Target, a metalloregulator from Staphylococcus: MLTEEKEDYLKAILTHDGDRSFVSNKTLSQYLNIKPPSVSEMVSRLEKSGYVTTKPYKGVQLSEQGLTYTLDIIKKAPITRIIFN
Starting binder, a 92-residue minibinder: MLKIFVLVVSILKNPKDAEEIIKEAKKMIKENGYDLKDATFLQKGNKITEVTKLKSFKEALEYVELVIKLAKKIGKDMLVEIHINPEEPKKN

Structure prediction before any mutation:
């Protein structure tokens, strides 16, 4: 079970089609509002743990393990619940 | 290829509002370039269940935003719960 911060990165990668293409660190930095060095550090940790793969000048993509994990966490809870009056 | 489904469960204060809500939801789907063939509606009393198949998680999030916008516009008393699933949910 990953930290909430790591899970947020995996979801961000999936949001930008990271299950089928590479997502640039710039895209992640802008989406998450996190400075580029911090993005690079987290992406490196996720790669070492087997959740993503990286390619120089292309960015980051979910591994098979990363995609399976990310879809499982999304499935477990409603994305939103709102009362309209 | 990844299949993504958005499940929208609406619990209505007044079940008679369901016909209008479903009509407006189908209009929103058509007007925003989605295919009605990918959307399924079921009403049981005061509960509307809608399942829509989408091509990506990004598209699913865009669809969720449209659902919320429509619910605000309709102005009916209801509880709306939205799920994103990688598998087609049961329509009960």
């Amino acid at each position: 079970m990953l930290t909430e911060e790591k899970e947020d990165y995996l979801k961000a990668i999936l949001t930008h089609d990271g299950d089928r293409s590479f997502v640039s660190n710039k895209t992640l930095s802008q989406y998450l509002n996190i400075k580029p060095p911090s993005v690079s550090e987290m992406v490196s940790r996720l790669e070492k743990s087997g959740y993503v793969t990286t390619k120089p000048y292309k960015g980051v993509q979910l591994s098979e393990q990363g995609l399976t994990y990310t879809l499982d966490i999304i499935k477990k809870a409603p994305i939103t619940r709102i009362i309209f009056n | 290829m990844l299949k993504i489904f958005v499940l929208v469960v609406s619990i209505l204060k007044n079940p008679k509002d369901a016909e209008e809500i479903i009509k407006e939801a189908k209009k929103m789907i058509k007007e925003n370039g989605y295919d009605l063939k990918d959307a399924t509606f079921l009403q049981k009393g005061n509960k509307i269940t809608e399942v829509t198949k989408l091509k990506s998680f990004k598209e699913a999030l865009e669809y969720v935003e449209l659902v919320i916008k429509l619910a605000k516009k309709i102005g009916k008393d209801m509880l709306v719960e939205i799920h994103i699933n990688p598998e087609e949910p049961k329509k009960n």

The site on the target had two parts. One was a helical surface that included L14, T15, L71, I74 and K75; the other was the strand from T80 to F84, with N85 just beyond it. The binder covered the helical part with its second helix and its end loops, and laid its own fourth strand, residues 78 to 84, beside the target's strand. Every effect described here is the interface score of a structure prediction model, and no experiment has confirmed any of them. Each step applied its replacements to the reference, meaning the best design up to that point, and a variant became the new reference only if it was predicted to be better.

The first step tried F57Y/L79Q. Our model estimated that the pair greatly diminished binding, so the starting design remained the reference. In that design, F57 on helix 2 rested against target L14, T15 and I74, while L79 on strand 4 touched target R81 and I83. The variant's placement on the target was too uncertain to read new contacts from. Both replacements added polarity at hydrophobic contacts, a possible cause, but the two effects could not be separated.

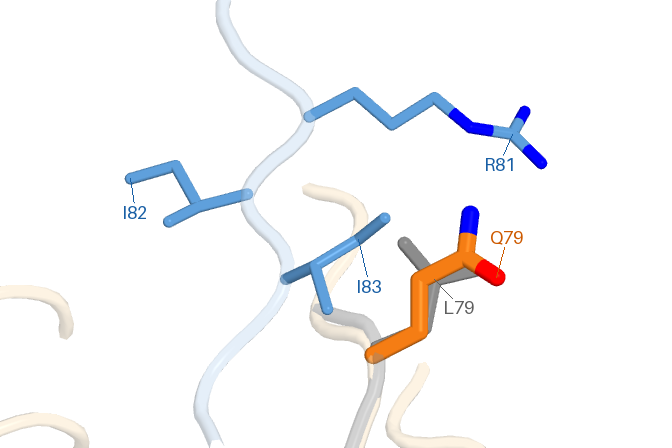
L79Q near target R81, I82 and I83, laid onto the earlier design's pose, with the old side chain gray, the new one orange and the target's residues blue. Dashes in these pictures mark polar contacts in a single prediction; the text goes by what most predictions agree on, which may be fewer bonds.

The next step combined L2I/F57K/A71I. With these in place, the binder was predicted to underperform the reference by a wide margin, and the reference stayed the same. L2, in the first loop, had touched target L71, F57 had covered L14, T15 and I74, and A71 had sat against target F84. No reliable arrangement emerged for the variant. Lysine is charged and lacks an aromatic ring, so it was probably a poor substitute for phenylalanine among L14 and I74, though the other two changes may have contributed.

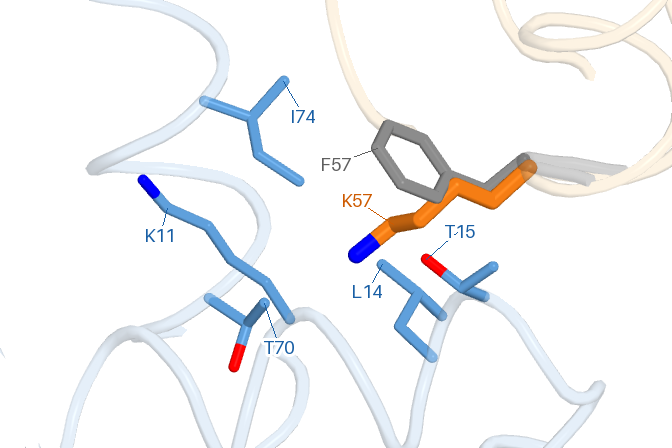
F57K near target K11, L14, T15, T70 and I74, laid onto the earlier design's pose.

Then came F57Y/E81D/H83Q. Following these replacements, the complex showed much improved predicted binding, and the variant became the reference. Y57 kept all three of the phenylalanine's neighbors, L14, T15 and I74. On strand 4, D81 preserved the salt bridge to target R81 that E81 had made, and its packing moved from P78 to I79; Q83 likewise traded P78 for I79. Some contacts disappeared, including V64 against I79 and one backbone pairing between I82 and I79. Tyrosine is still aromatic, which may be why it held the same patch, but the gain belonged to the trio and could not be assigned to one member.

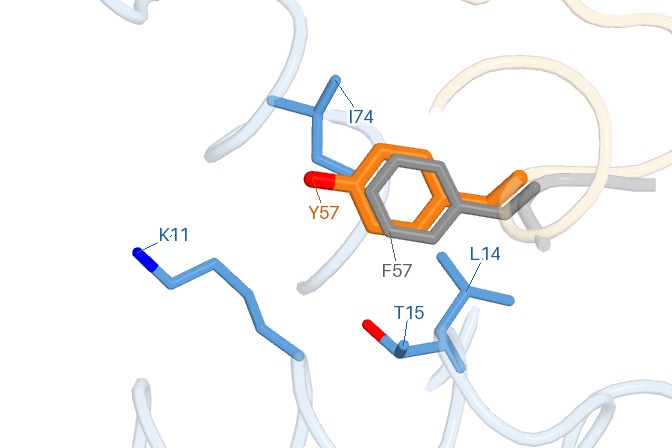
F57Y near target K11, L14, T15 and I74.

L79Q/V80L followed, both on strand 4. The variant, set against the reference, was a stronger predicted binder of the target, by a plain margin, and it was carried forward. Q79 touched target R81 and I83, where L79 in the reference had touched only R81. L80 kept what V80 had: backbone pairing with target I82 and packing on F84. D81 no longer packed on R81. Glutamine is polar yet has a long side chain, so it could plausibly lie along both R81 and I83. L79Q had appeared earlier in a poorly ranked pair, so its value seemed to depend on its companions.

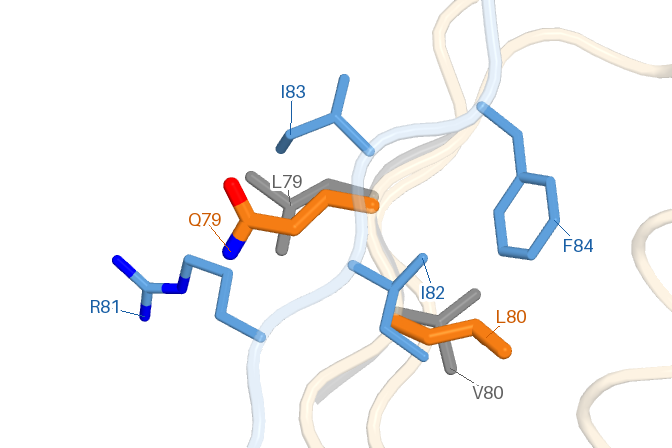
V80L and L79Q near target R81, I82, I83 and F84.

The following step placed two acids on helix 2, I68D/K72E. Our model estimated that they greatly diminished binding, and the reference was kept. I68 had packed on target I82, and K72 on target F84. D68 formed a salt bridge with target R81 instead, while E72 had no lasting contact. A71 also lost F84, and M78's backbone pairing shifted from F84 to I83. New hydrogen bonds to the backbone of target N85, from G75's backbone and D77's side chain, did not make up the difference. The likely cost was hydrophobic contact given up for charge.

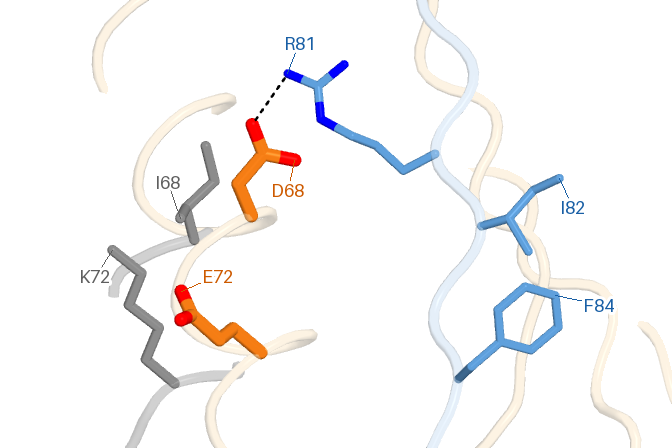
I68D and K72E near target R81, I82 and F84.

L61S/M78I was tried next. With both in place, the binder was predicted to fall far short of the reference, which did not change. L61 on helix 2 had packed on target T15; M78, at the start of strand 4, had paired with F84 through its backbone and covered it with its side chain. The variant's pose could not be trusted, so the fate of these contacts is unknown. Serine is much smaller and more polar than leucine, which may have weakened the helix's hold, but M78I could equally have mattered.

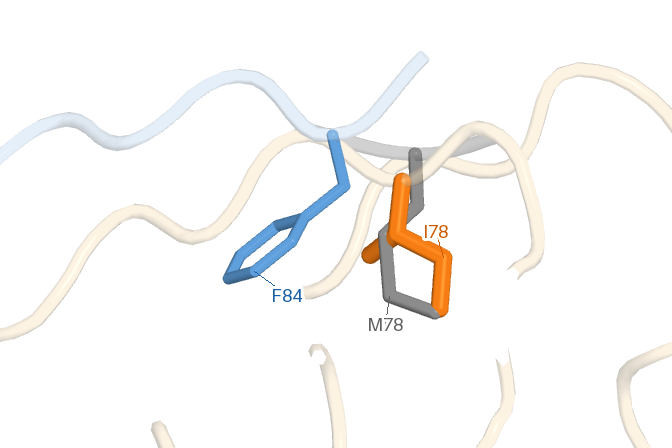
M78I near target F84, laid onto the earlier design's pose.

Next were two loop replacements, L2Q/E87F. Following them, the complex showed severely impaired predicted binding, and the reference stood. Q2 still touched target L71, as L2 had. F87 still packed on target K75, but the salt bridge between E87 and K75 was gone. Phenylalanine carries no charge to offer a lysine, so that loss is a reasonable suspect, although a polar residue against L71 may also have hurt.

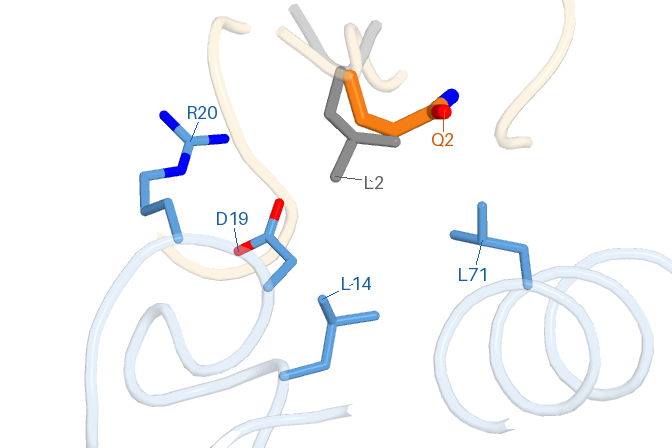
L2Q near target L14, D19, R20 and L71.

The next step was M78I/D81L/E87Q. The variant, set against the reference, was a weaker predicted binder of the target, by a plain rather than a large margin, and was not adopted. I78 kept its backbone pairing with F84 but lost the side-chain packing there. L81 touched I79 and R81 without the salt bridge D81 had made to R81. Q87 replaced its salt bridge to K75 with a hydrogen bond, and Q79 gained one to R81. Two charge pairs had been lost at once, which probably outweighed the new hydrogen bonds.

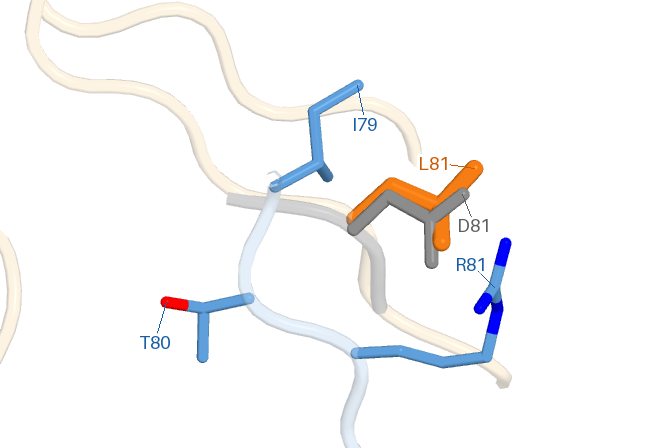
D81L near target I79, T80 and R81.

K55H/I82Y came after that. Our model estimated that this pair greatly diminished binding, and the reference was retained. K55, in a loop, had made a backbone hydrogen bond to target R20, and I82 had paired backbone to backbone with target T80. The prediction gave no dependable view of either new residue. Tyrosine is considerably larger than isoleucine and may have fitted poorly in the strand, but this remains a guess.

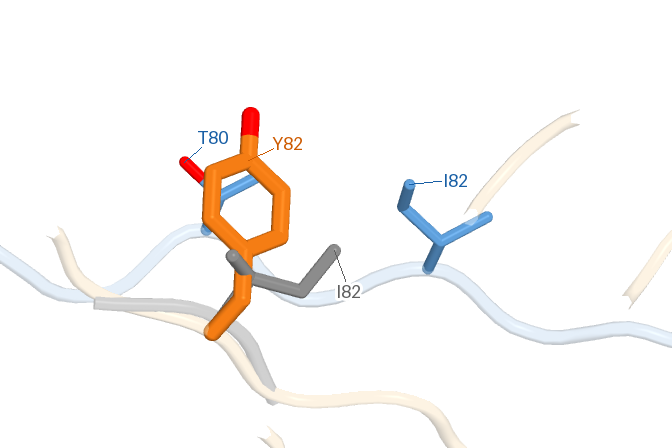
I82Y near target T80 and I82, laid onto the earlier design's pose.

In K58D/L80Q, one change fell on helix 2 and the other on strand 4. With them, the binder was predicted to do far worse than the reference, which remained in place. K58 had only skirted target T15 and D17, while L80 paired with I82 through its backbone and packed on F84. The new contacts could not be resolved. Glutamine is more polar than leucine and probably suited the aromatic F84 less well, but K58D also put a negative charge near the acidic D17.

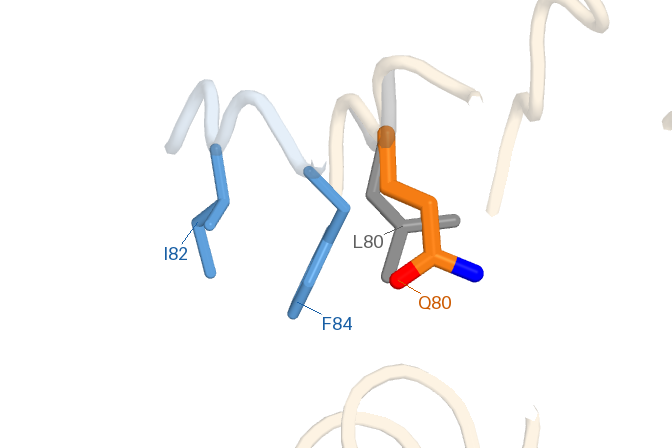
L80Q near target I82 and F84, laid onto the earlier design's pose.

L2I/K76A/Q83W spread its changes over two loops and strand 4. Following these replacements, the complex showed much poorer predicted binding, and the reference held. L2 had touched target L71, K76 had lain at the margin near F84, and Q83 had packed on I79. The variant had no trustworthy docked arrangement. Tryptophan is far bulkier than glutamine and may have crowded the site near I79, though the three effects were not separated.

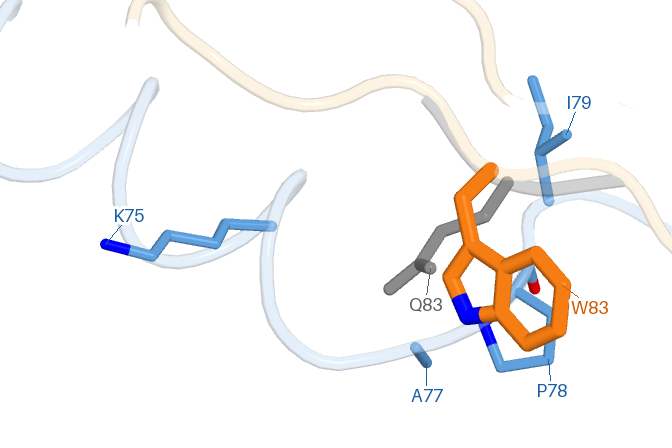
Q83W near target K75, A77, P78 and I79.

L2E/Q83R/E87L was next. The variant, set against the reference, was a much weaker predicted binder of the target, so nothing was carried forward. The reference had L2 on target L71, Q83 on I79, and E87 both packed on K75 and joined to it by a salt bridge. How the replacements sat was left unclear. Leucine cannot form a salt bridge with K75, which may account for part of the loss.

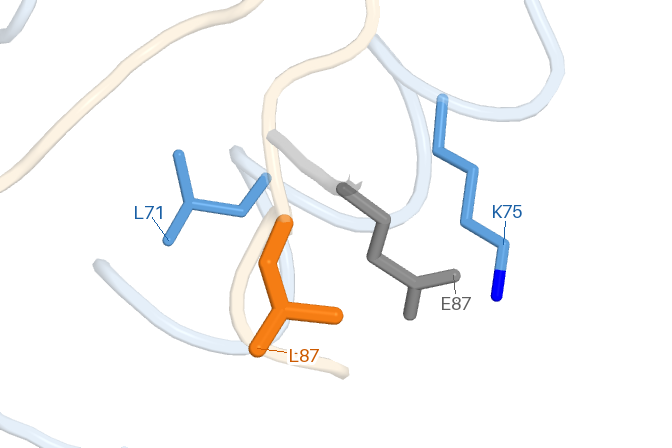
E87L near target L71 and K75, laid onto the earlier design's pose.

The following step was K72H/I84W. Our model estimated that binding was greatly diminished, and the reference was unchanged. K72 had packed on target F84 from helix 2, and I84, at the end of strand 4, had packed on target I74. The predicted pose was too doubtful to show what replaced those contacts. Tryptophan's size may have been a problem where isoleucine had fitted, but K72H could not be ruled out.

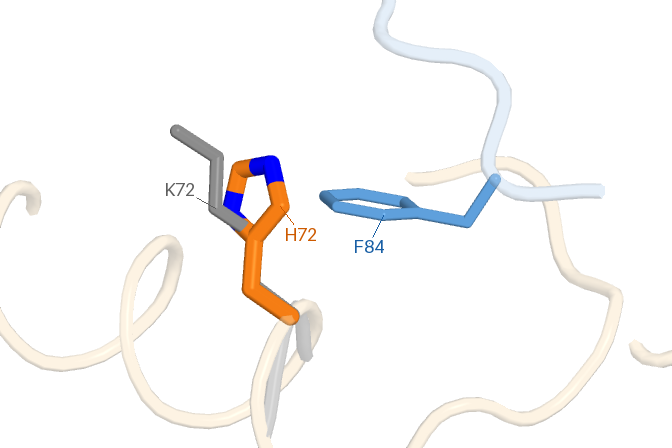
K72H near target F84, laid onto the earlier design's pose.

L2M/K72L paired a loop change with a helix change. With both in place, the binder was predicted to trail the reference badly, and the reference persisted. L2 had touched target L71, and K72 had lain against F84. Methionine and leucine are both hydrophobic, so neither looked obviously unsuited to its neighbor. With no dependable pose, the contacts do not explain this result.

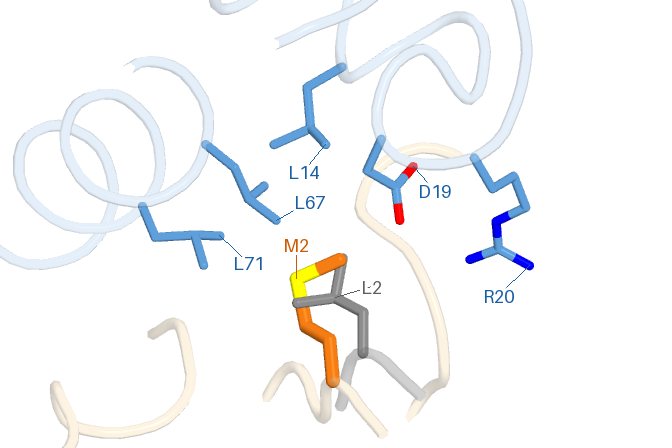
L2M near target L14, D19, R20, L67 and L71, laid onto the earlier design's pose.

M1L/Q79W came next. Following it, the complex showed strongly impaired predicted binding, and the reference stayed. M1 had lain only at the fringe, near target R20, whereas Q79 had packed on R81 and I83. The model did not settle on a credible placement. Tryptophan is larger and less polar than glutamine, a plausible mismatch beside the charged R81.

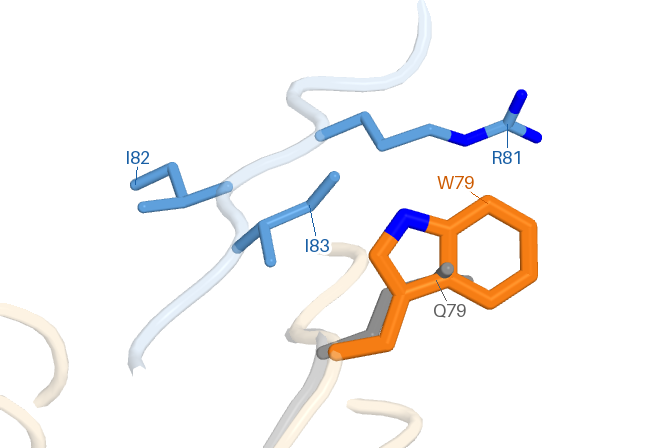
Q79W near target R81, I82 and I83.

L2H/L80F/E87F was then tested. The variant, set against the reference, was a far weaker predicted binder of the target, and the reference was kept. L2 had touched target L71, L80 had paired with I82 and packed on F84, and E87 had held K75 by packing and a salt bridge. None of the new contacts could be read with confidence. The missing negative charge opposite K75 probably contributed, but three changes at once prevent a firm assignment.

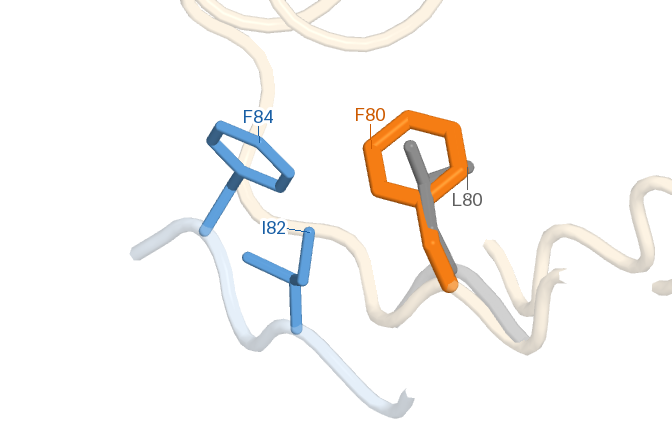
L80F near target I82 and F84, laid onto the earlier design's pose.

Another step joined L2I/K91L. Our model estimated that the pair boosted binding, by a plain margin, and the variant became the reference. I2 packed on target L71 just as L2 had, and position 91, near the binder's end, had no lasting target contact before or after. The contacts therefore do not explain the gain. L2I had also been part of two combinations that ranked far worse, so it was not reliably helpful by itself.

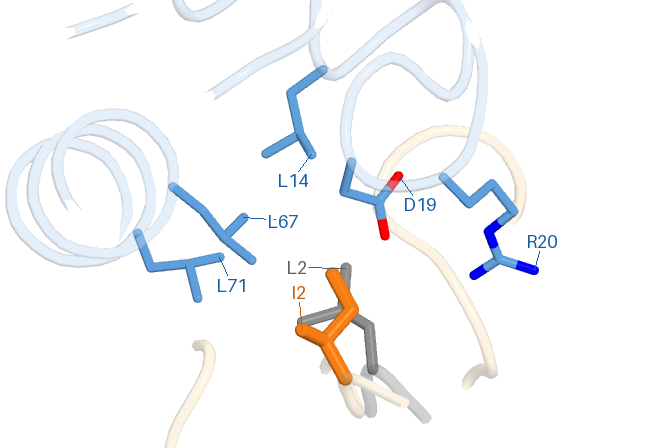
L2I near target L14, D19, R20, L67 and L71.

That variant was the best design overall, predicted to bind far better than the starting one. It differed from the start by L2I/F57Y/L79Q/V80L/E81D/H83Q/K91L, and its interface was predicted with confidence.
Final binder: MIKIFVLVVSILKNPKDAEEIIKEAKKMIKENGYDLKDATFLQKGNKITEVTKLKSYKEALEYVELVIKLAKKIGKDMQLDIQINPEEPKLN

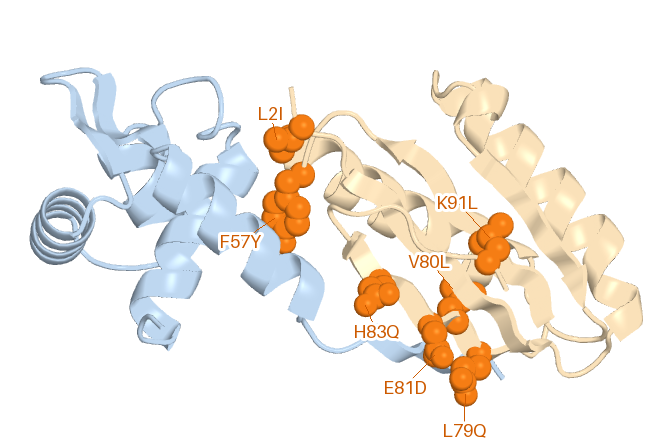
The whole final complex, with the target pale blue, the binder pale orange and the side chains that differ from the start shown as orange spheres.

Taken together, the predictions favor a binder that meets both parts of the site. On helix 2, position 57 called for an aromatic side chain against target L14, T15 and I74; tyrosine was in the best design, while lysine appeared only in a poor combination. Positions 61 and 68 were best left hydrophobic, facing T15 and I82. K72 beside F84 was best kept, since glutamate, histidine and leucine all came in losing sets.

On strand 4, the backbone pairing with the target's strand was worth preserving. Methionine at 78 and leucine at 80 suited F84, glutamine at 79 suited R81 and I83, and an acid at 81 suited R81. Large aromatics at 79, 82, 83 and 84 appeared only in losing sets. In the end loops, glutamate at 87 matched K75, and every replacement there ranked worse. Position 2 favored a hydrophobic residue near L71, but isoleucine both won and lost, and methionine lost.

The things to avoid, then, were charge in place of hydrophobic contact, loss of the salt bridges to R81 and K75, and oversized side chains along the strand. Most of these lessons carry doubt, because every step changed at least two residues. F57Y and L79Q failed together at first, yet each later belonged to a favored set, so a replacement is best judged in the company it keeps.